The binder covers a surface built from loops on pseudoazurin, a small copper protein from Pseudomonadota. Methionine, phenylalanine and proline side chains offer nonpolar surface here, interspersed with serines, lysines, an asparagine and a histidine. A minibinder of 69 residues meets these loops with two helices. All structures and binding outcomes below are computed estimates, and none has been checked by experiment.

Target sequence: MKLSRQILFATSITLAAIIVPRFATAAEHIVEMRNKDDAGNTMVFQPGFVKVEAGDTVKFVPTDKSHNAESVREVWPEGVAPVKGGFSKEVVFNAEKEGLYVLKCAPHYGMGMVVLVQVGKPVNLDQIKEYKATGLAKKRLDGEIAKVVQ

Starting binder: SLLYNKLKNFKKWLRKELEEDPKEARENVEEIIEDAKEIIEERKGDPEEYEEGKENLREFEEFAKKLLA

Backbone model:
Amino acid sequence: MKLSRQILFATSITLAAIIVPRFATAAEHIVEMRNKDDAGNTMVFQPGFVKVEAGDTVKFVPTDKSHNAESVREVWPEGVAPVKGGFSKEVVFNAEKEGLYVLKCAPHYGMGMVVLVQVGKPVNLDQIKEYKATGLAKKRLDGEIAKVVQ
Amino acid sequence: SLLYNKLKNFKKWLRKELEEDPKEARENVEEIIEDAKEIIEERKGDPEEYEEGKENLREFEEFAKKLLA
Repeated sequence: MKLSRQILFATSITLAAIIVPRFATAAEHIVEMRNKDDAGNTMVFQPGFVKVEAGDTVKFVPTDKSHNAESVREVWPEGVAPVKGGFSKEVVFNAEKEGLYVLKCAPHYGMGMVVLVQVGKPVNLDQIKEYKATGLAKKRLDGEIAKVVQ
Repeated sequence: SLLYNKLKNFKKWLRKELEEDPKEARENVEEIIEDAKEIIEERKGDPEEYEEGKENLREFEEFAKKLLA
């Protein structure tokens, strides 16, 4: 009985570190459209201010019916397509360009139904400073603007 | 009431929307009526709000009929 040992050639496998570029995963942010918030305010987006990163989405959810989300064109970065959502429908906003975006519920704007979305850096601050809101919409929007991160 | 204020603001908005997009204005009236009916039914346990809601909806329906005639 001859036991033959086979010589195993150990091939040096250089473990090259595979640098896989790690892309940040796009996040989805929920904003509810409500008749009343937990504090008793009526006709609200909840939250009324949201900061997101470029590439994220913001989904407006009709928690209560008869609301929509649509652009306030006076505070909308140049070259970005506006949003006009249908009533009682989910509305998706794709946050591709940095800046400040104001949306309203069109029939309830006069009751203060406004939301401010910040995408990355607030590059269009001049638009929001020049925007002339009145009444309850102004009061709510001023509170939302105070939350902007520079 | 909440429904009264919702419908009042809808009337203001519909006058403007009819000038800009008559087809969408007509479709939105149907949606508003259906949503109002649901709100009214949710308040069936409060007879005063239920009856007020029905009257508010009736007034809105008359408004919409005249507006869209």

Each mutant is made from, and compared with, the best design so far, called the working design. At first this is the starting binder.

## Mutant 1: K6L

The change K6L, in helix 1, gives a poorer predicted binder. The binder's Lys6 lies against target Met43 and His108 and forms hydrogen bonds to target Asn35 and the backbone of Lys65. Leucine offers hydrocarbon but no side-chain donor, so lost hydrogen bonding is a plausible cause, although the mutant cannot be placed reliably on the target.

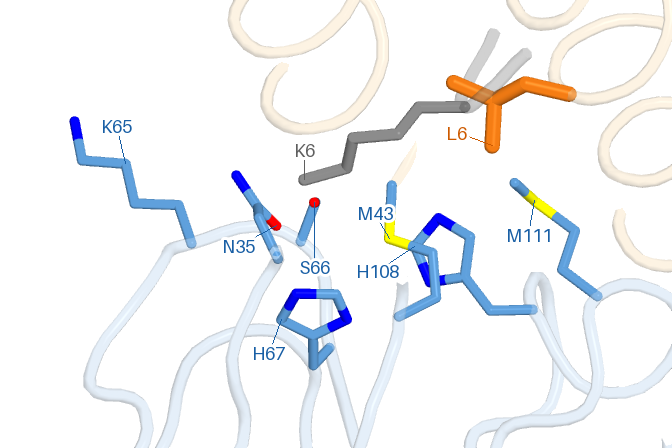
K6L, with the old side chain in gray, the new one in orange and target residues, including Asn35, Met43 and His108, in blue. Dashes in these pictures mark polar contacts in a single prediction; the text counts only contacts that most of the models share.

## Mutant 2: D35G

With D35G, in helix 2, the modelled interaction is essentially unchanged, and the working design keeps Asp35. This aspartate rests against target Lys65 and Ser66 and hydrogen-bonds to the serine, whereas glycine hardly reaches either. New hydrogen bonds may compensate: binder Lys6 gains one to target His67, and a backbone hydrogen bond links binder Glu31 with target Ser66.

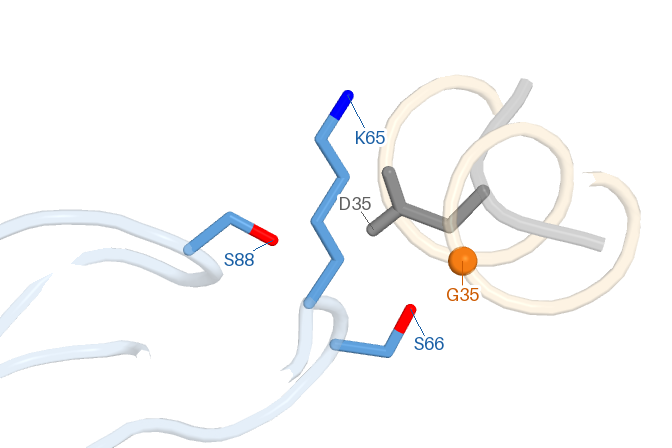
D35G beside target Lys65, Ser66 and Ser88.

## Mutant 3: L2K

L2K is far inferior by the score. Near the start of helix 1, binder Leu2 sits against target Asn35, Thr42 and Met43. The lysine mutant has no dependable binding geometry, so we can only infer that a charged group is costly where leucine covers the target's methionine.

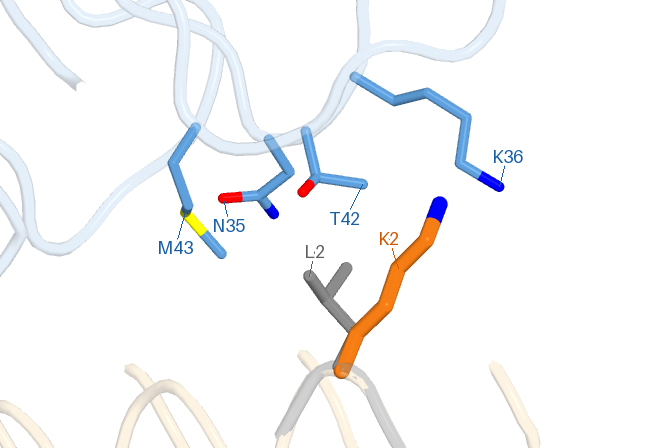
L2K laid onto the working design's pose, near target Asn35, Lys36, Thr42 and Met43.

## Mutant 4: K6N

The modelled interaction gets weaker with K6N. The mutant's placement is uncertain, leaving no new contacts to interpret. Asparagine can form hydrogen bonds, but it is probably too short to lie along target Met43 and His108 and still reach the polar partners of binder Lys6.

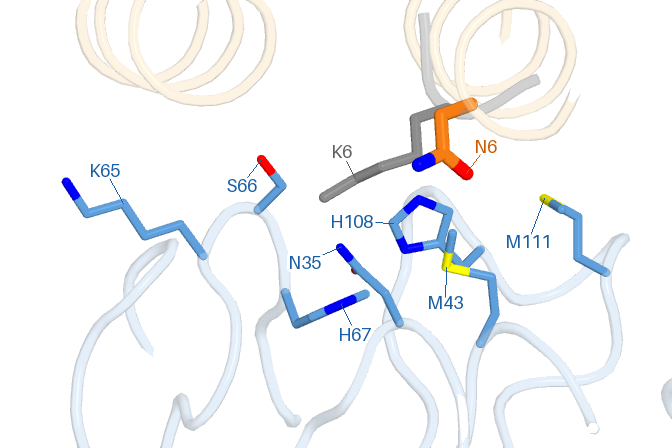
K6N among target Asn35, Met43, Lys65 and His108.

## Mutant 5: K6T

K6T yields a poorer predicted binder, and Lys6 stays. Again the complex is too uncertain to describe. Threonine is short and branches close to the backbone. Taken with leucine and asparagine, it suggests that binder position 6 needs both features of lysine: a long hydrocarbon stem and a charged, hydrogen-bonding tip.

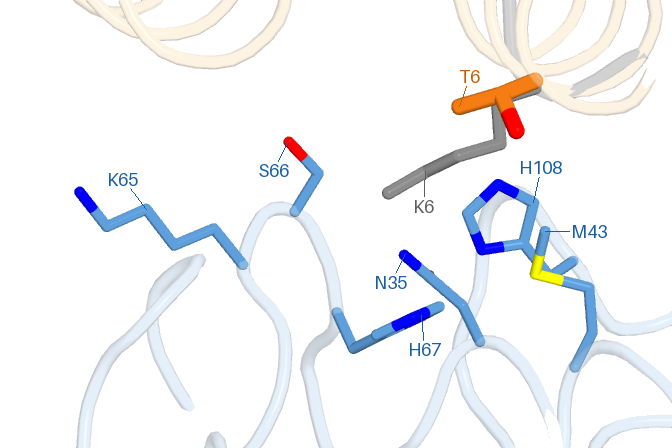
K6T superimposed on the working design's pose, with target Asn35, Met43, Lys65 and His108.

## Mutant 6: F10D and E31L

Together, F10D and E31L make a better predicted binder, which becomes the working design. In helix 1, binder Phe10 touched target Ser66, Phe87, Pro107 and His108; Asp10 instead forms a hydrogen bond to His108. In helix 2, binder Glu31 was hydrogen-bonded to target Ser88, while Leu31 leans on target Phe87. Binder Lys6 also switches a hydrogen bond from target Asn35 to Ser66, and binder Glu38 loses its close packing with target Lys65 but keeps their salt bridge.

Both new pairings make chemical sense, a carboxylate with histidine and a hydrocarbon with an aromatic ring. Because the changes arrive together, neither can take the credit alone.

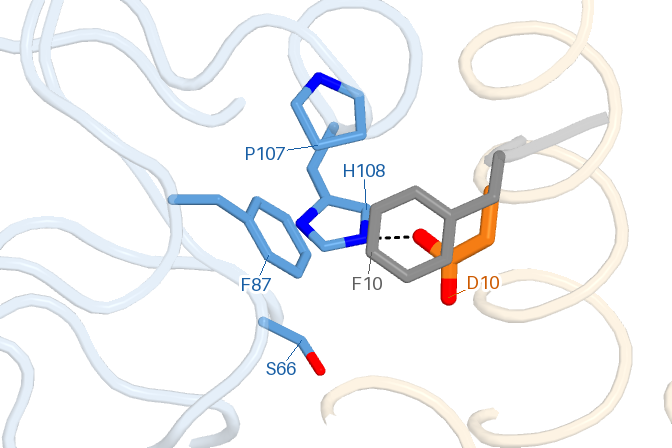
F10D with target Ser66, Phe87, Pro107 and His108.

## Mutant 7: I32L

The I32L mutant is inferior by the score to the new working design. Binder Ile32 contacts target Phe87, but Leu32 meets Pro107 as the binder shifts. Binder Leu2 leaves target Thr42 and Met43, and binder Lys6 trades target Met43 for Met111. A hydrogen bond from binder Asn9 to the target's Ala106 backbone and a salt bridge from binder Glu17 to target Lys84 apparently do not repay the losses. Even moving a side-chain branch can rearrange a modelled interface.

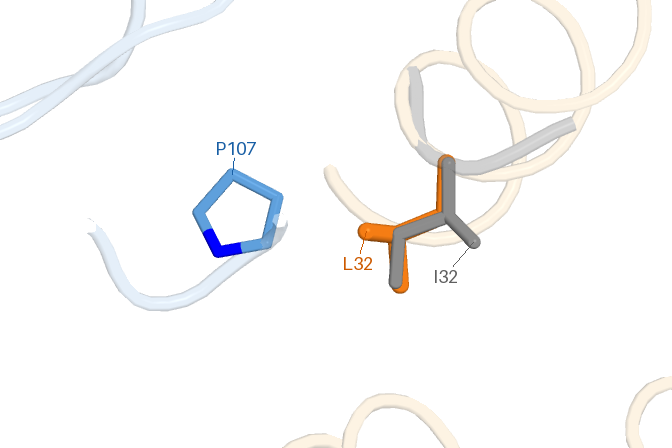
I32L near target Pro107, with the old binder laid onto the new pose.

## Mutant 8: D10L

D10L makes the modelled interaction much weaker. Leucine cannot reproduce the hydrogen bond between binder Asp10 and target His108, and no trustworthy arrangement of the complex emerges. Since binder Leu31 is still present, the result suggests that the aspartate matters in its own right.

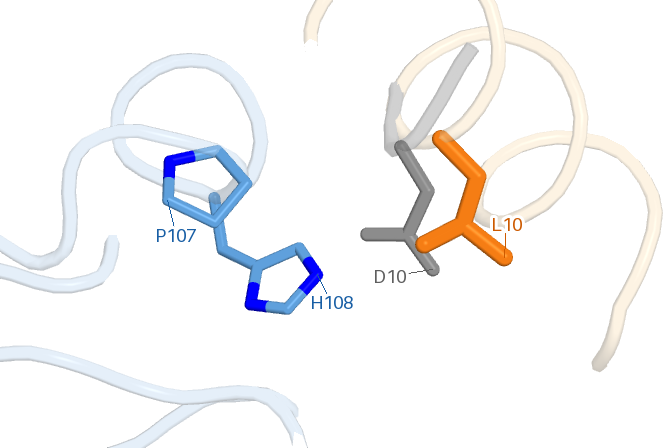
D10L placed on the working design's pose, beside target Pro107 and His108.

## Mutant 9: E38N

A much poorer predicted binder results from E38N. Binder Glu38, in helix 2, forms a salt bridge with target Lys65. Asparagine is shorter and neutral, so loss of that charge pair is the likely cause, though the mutant's own contacts cannot be assigned.

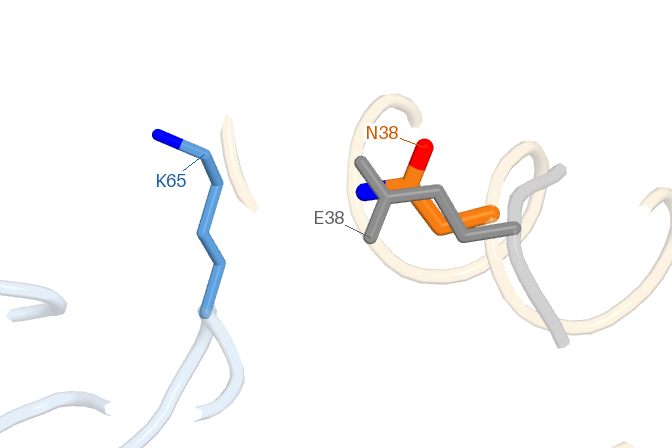
E38N next to target Lys65.

## Mutant 10: E34T and E38L

Combining E34T with E38L gives a mutant far inferior by the score. In the working design, binder Glu34 only grazes target Lys65, one helical turn from the salt bridge made by Glu38. The mutant, which has no well-defined placement, removes both negative charges near this lysine. That may explain the drop, but the share of each change is unknown.

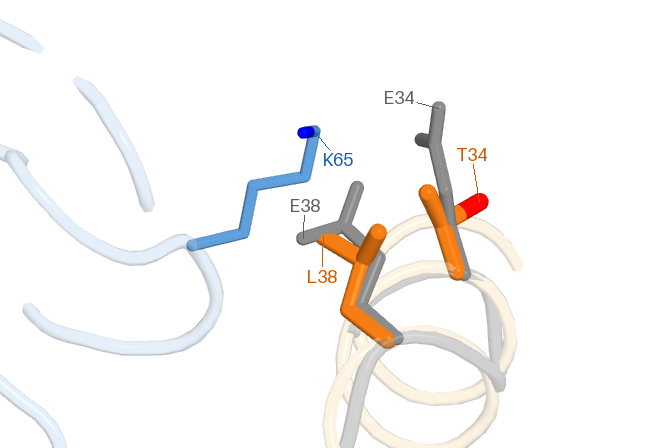
E34T and E38L laid onto the working design's pose, near target Lys65.

## Mutant 11: D10Y

With D10Y, the modelled interaction gets weaker. Binder Tyr10 gives up the aspartate's hydrogen bond to target His108, bonds to the Ser66 backbone, and spreads over Ser66, Phe87, Pro107 and His108. Binder Lys6 returns from target Ser66 to Asn35, while binder Asp35 loses a hydrogen bond to that asparagine. Binder Asn5 gains contact with target Met111, and binder Arg43 is no longer close to the like charge of target Lys36.

Broader contact is evidently not enough. The tyrosine and leucine results both fit a preference for a small, charged acceptor opposite target His108.

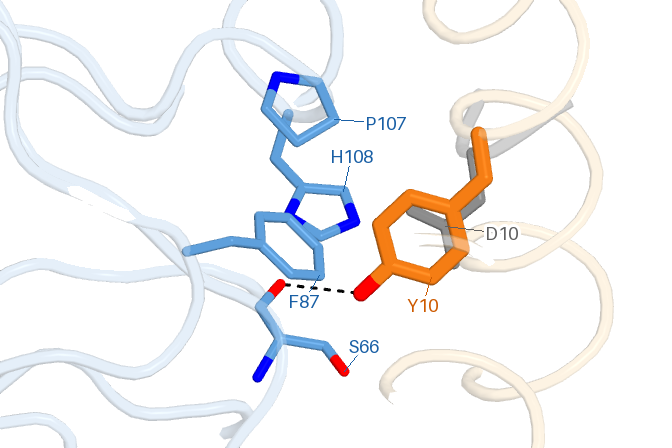
D10Y against target Ser66, Phe87, Pro107 and His108.

## Mutant 12: E34K

E34K is a much poorer predicted binder. The faint contact between binder Glu34 and target Lys65 does not explain so large an effect, and the mutant's position on the target is unresolved. Charges act beyond touching distance, however, so repulsion between the new lysine and the target's is a reasonable inference.

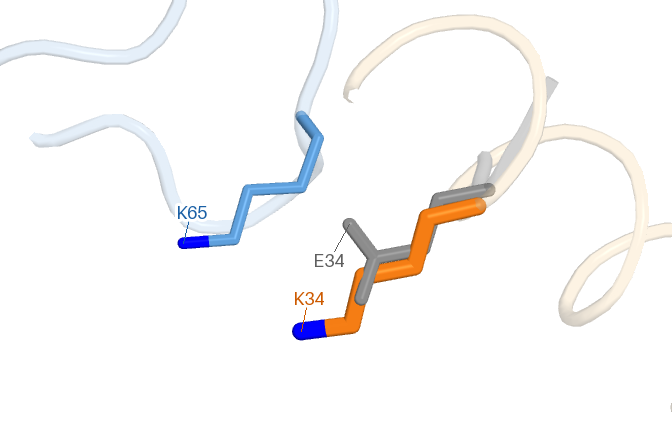
E34K near target Lys65.

## Mutant 13: L2M

L2M makes the modelled interaction much stronger and joins the working design. Binder Met2 lies against target Thr42 and Met43, just as Leu2 did, so the contacts alone do not account for the gain. A flexible, unbranched side chain may fit this surface more closely than leucine, without bringing the charge of lysine.

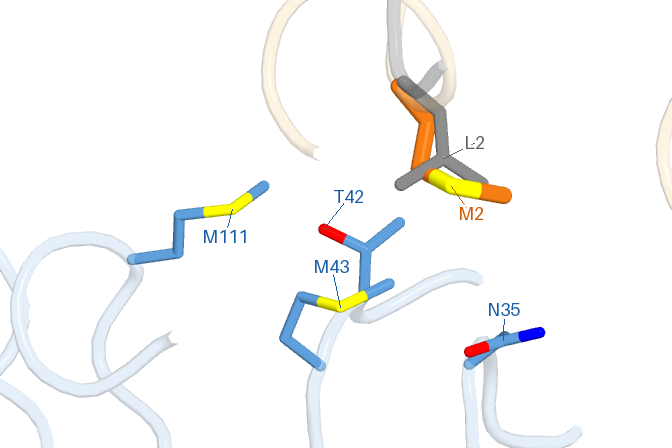
L2M with target Asn35, Thr42, Met43 and Met111.

## Mutant 14: N28A

N28A is superior by the score and is carried forward. Both asparagine and alanine at this helix 2 position touch target Phe87, and binder Glu24 now reaches the ring too. A methyl group probably suits the aromatic surface better than a polar amide, and alanine's greater preference for helices may also help.

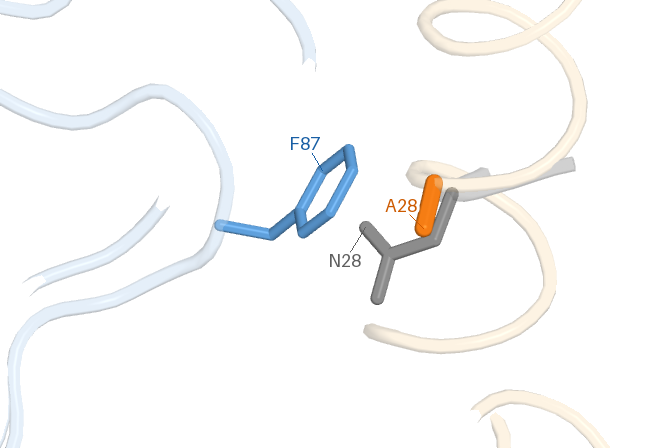
N28A beside target Phe87.

## Mutant 15: W13Y and D35T

The pair W13Y and D35T produces a much poorer predicted binder. Binder Tyr13 retains the tryptophan's target partners, Phe87, Ala106 and Pro107, with a smaller ring. Binder Asp35, though near the like-charged target Asp64, hydrogen-bonds to target Asn35 and Ser66 and lies against Lys65; Thr35 merely brushes those partners. Binder Glu24 leaves target Phe87, while binder Glu34 gains a salt bridge to target Lys65.

It is tempting to blame the lost hydrogen bonds, but glycine was tolerated at position 35 in the starting binder. Either change, or both, could be responsible.

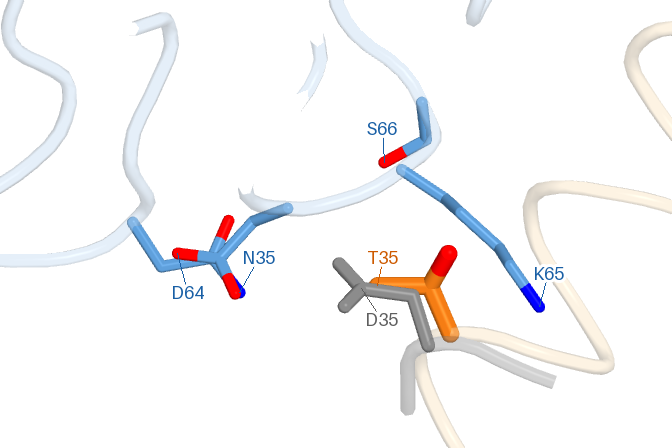
D35T among target Asn35, Asp64, Lys65 and Ser66.

## Mutant 16: N5F and I32W

When N5F accompanies I32W, the modelled interaction gets much weaker. Binder position 5 only skims target Met111, before and after. Binder Trp32 keeps the isoleucine's contact with target Phe87, extends to Ser66 and Pro107, and hydrogen-bonds to the Ser66 backbone. Meanwhile binder Asp35 loses its packing against that serine, and binder Leu31 gains contact with target Ser88. The bulky indole may crowd its neighbours, but its effect cannot be separated from that of a phenylalanine with little to cover.

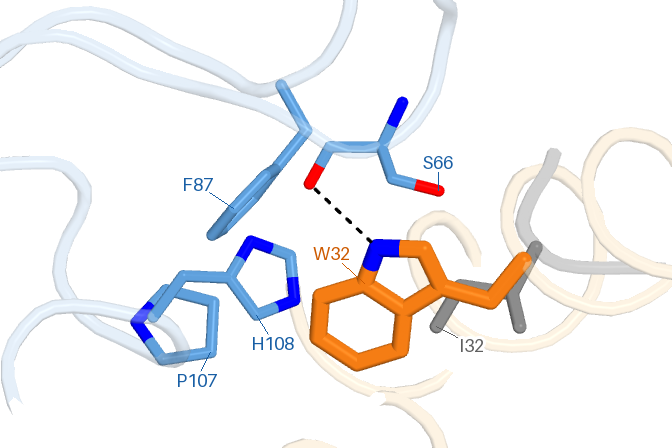
I32W with target Ser66, Phe87, Pro107 and His108.

## Mutant 17: K6L and L31E

K6L with L31E is far inferior by the score, and neither change is kept. Binder Leu6 still touches target Met43 and His108 and adds Met111, but lacks the lysine's hydrogen bond to Ser66. Binder Glu31 keeps contact with target Phe87, adds Ser88, and makes a backbone hydrogen bond with Ser66. Elsewhere, binder Asp35 loses its hydrogen bond to target Ser66 and binder Glu38 its salt bridge to target Lys65, although binder Glu17 pairs with target Lys84. The loss agrees with the earlier K6L result, but the glutamate may contribute as well.

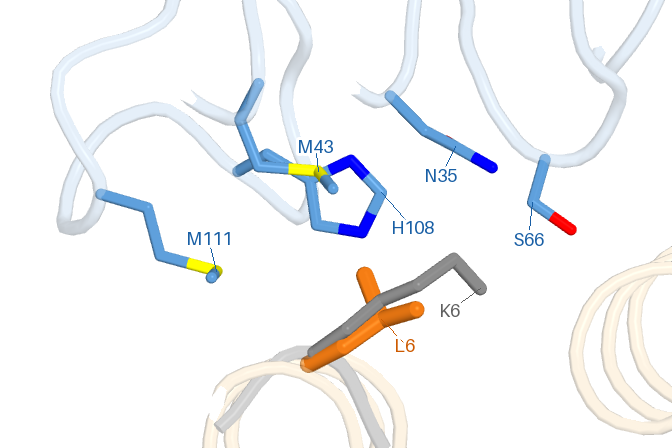
K6L near target Asn35, Met43, Ser66, His108 and Met111.

## What the target wants

The best design overall is mutant 14, which carries L2M, F10D, N28A and E31L and is a much better predicted binder than the start.

Final sequence: SMLYNKLKNDKKWLRKELEEDPKEAREAVELIIEDAKEIIEERKGDPEEYEEGKENLREFEEFAKKLLA

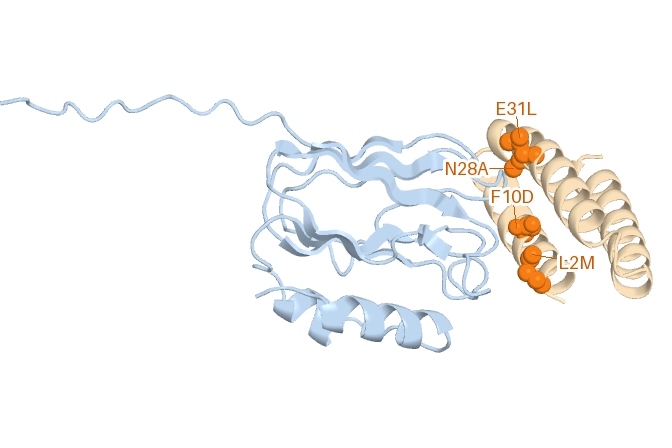
The whole final complex, with the target in pale blue, the binder in pale orange and the side chains that differ from the start as orange spheres.

On helix 1 of the binder, the predictions favor a flexible nonpolar methionine at position 2, against target Thr42 and Met43. They favor lysine at position 6, long enough to pass target Met43 and His108 and bond to Ser66, and aspartate at position 10 as a partner for target His108. Binder Trp13 covers target Phe87, Ala106 and Pro107, although it is never changed alone.

On helix 2, the favored design surrounds target Phe87 with small to medium nonpolar side chains: Ala28, Leu31 and Ile32. Farther along, the predictions favor acidic binder residues at positions 34 and 38, facing target Lys65. Binder Asp35 supplies hydrogen bonds nearby, but the evidence that it is needed is mixed.

In the binder, the predictions argue against lysine at position 2 or 34, shorter neutral side chains at 6, leucine or tyrosine at 10, and loss of the negative charge at 38. At position 32 they disfavor leucine and possibly tryptophan. Across these loops, matching shape and charge appears to count for more than simply adding contact.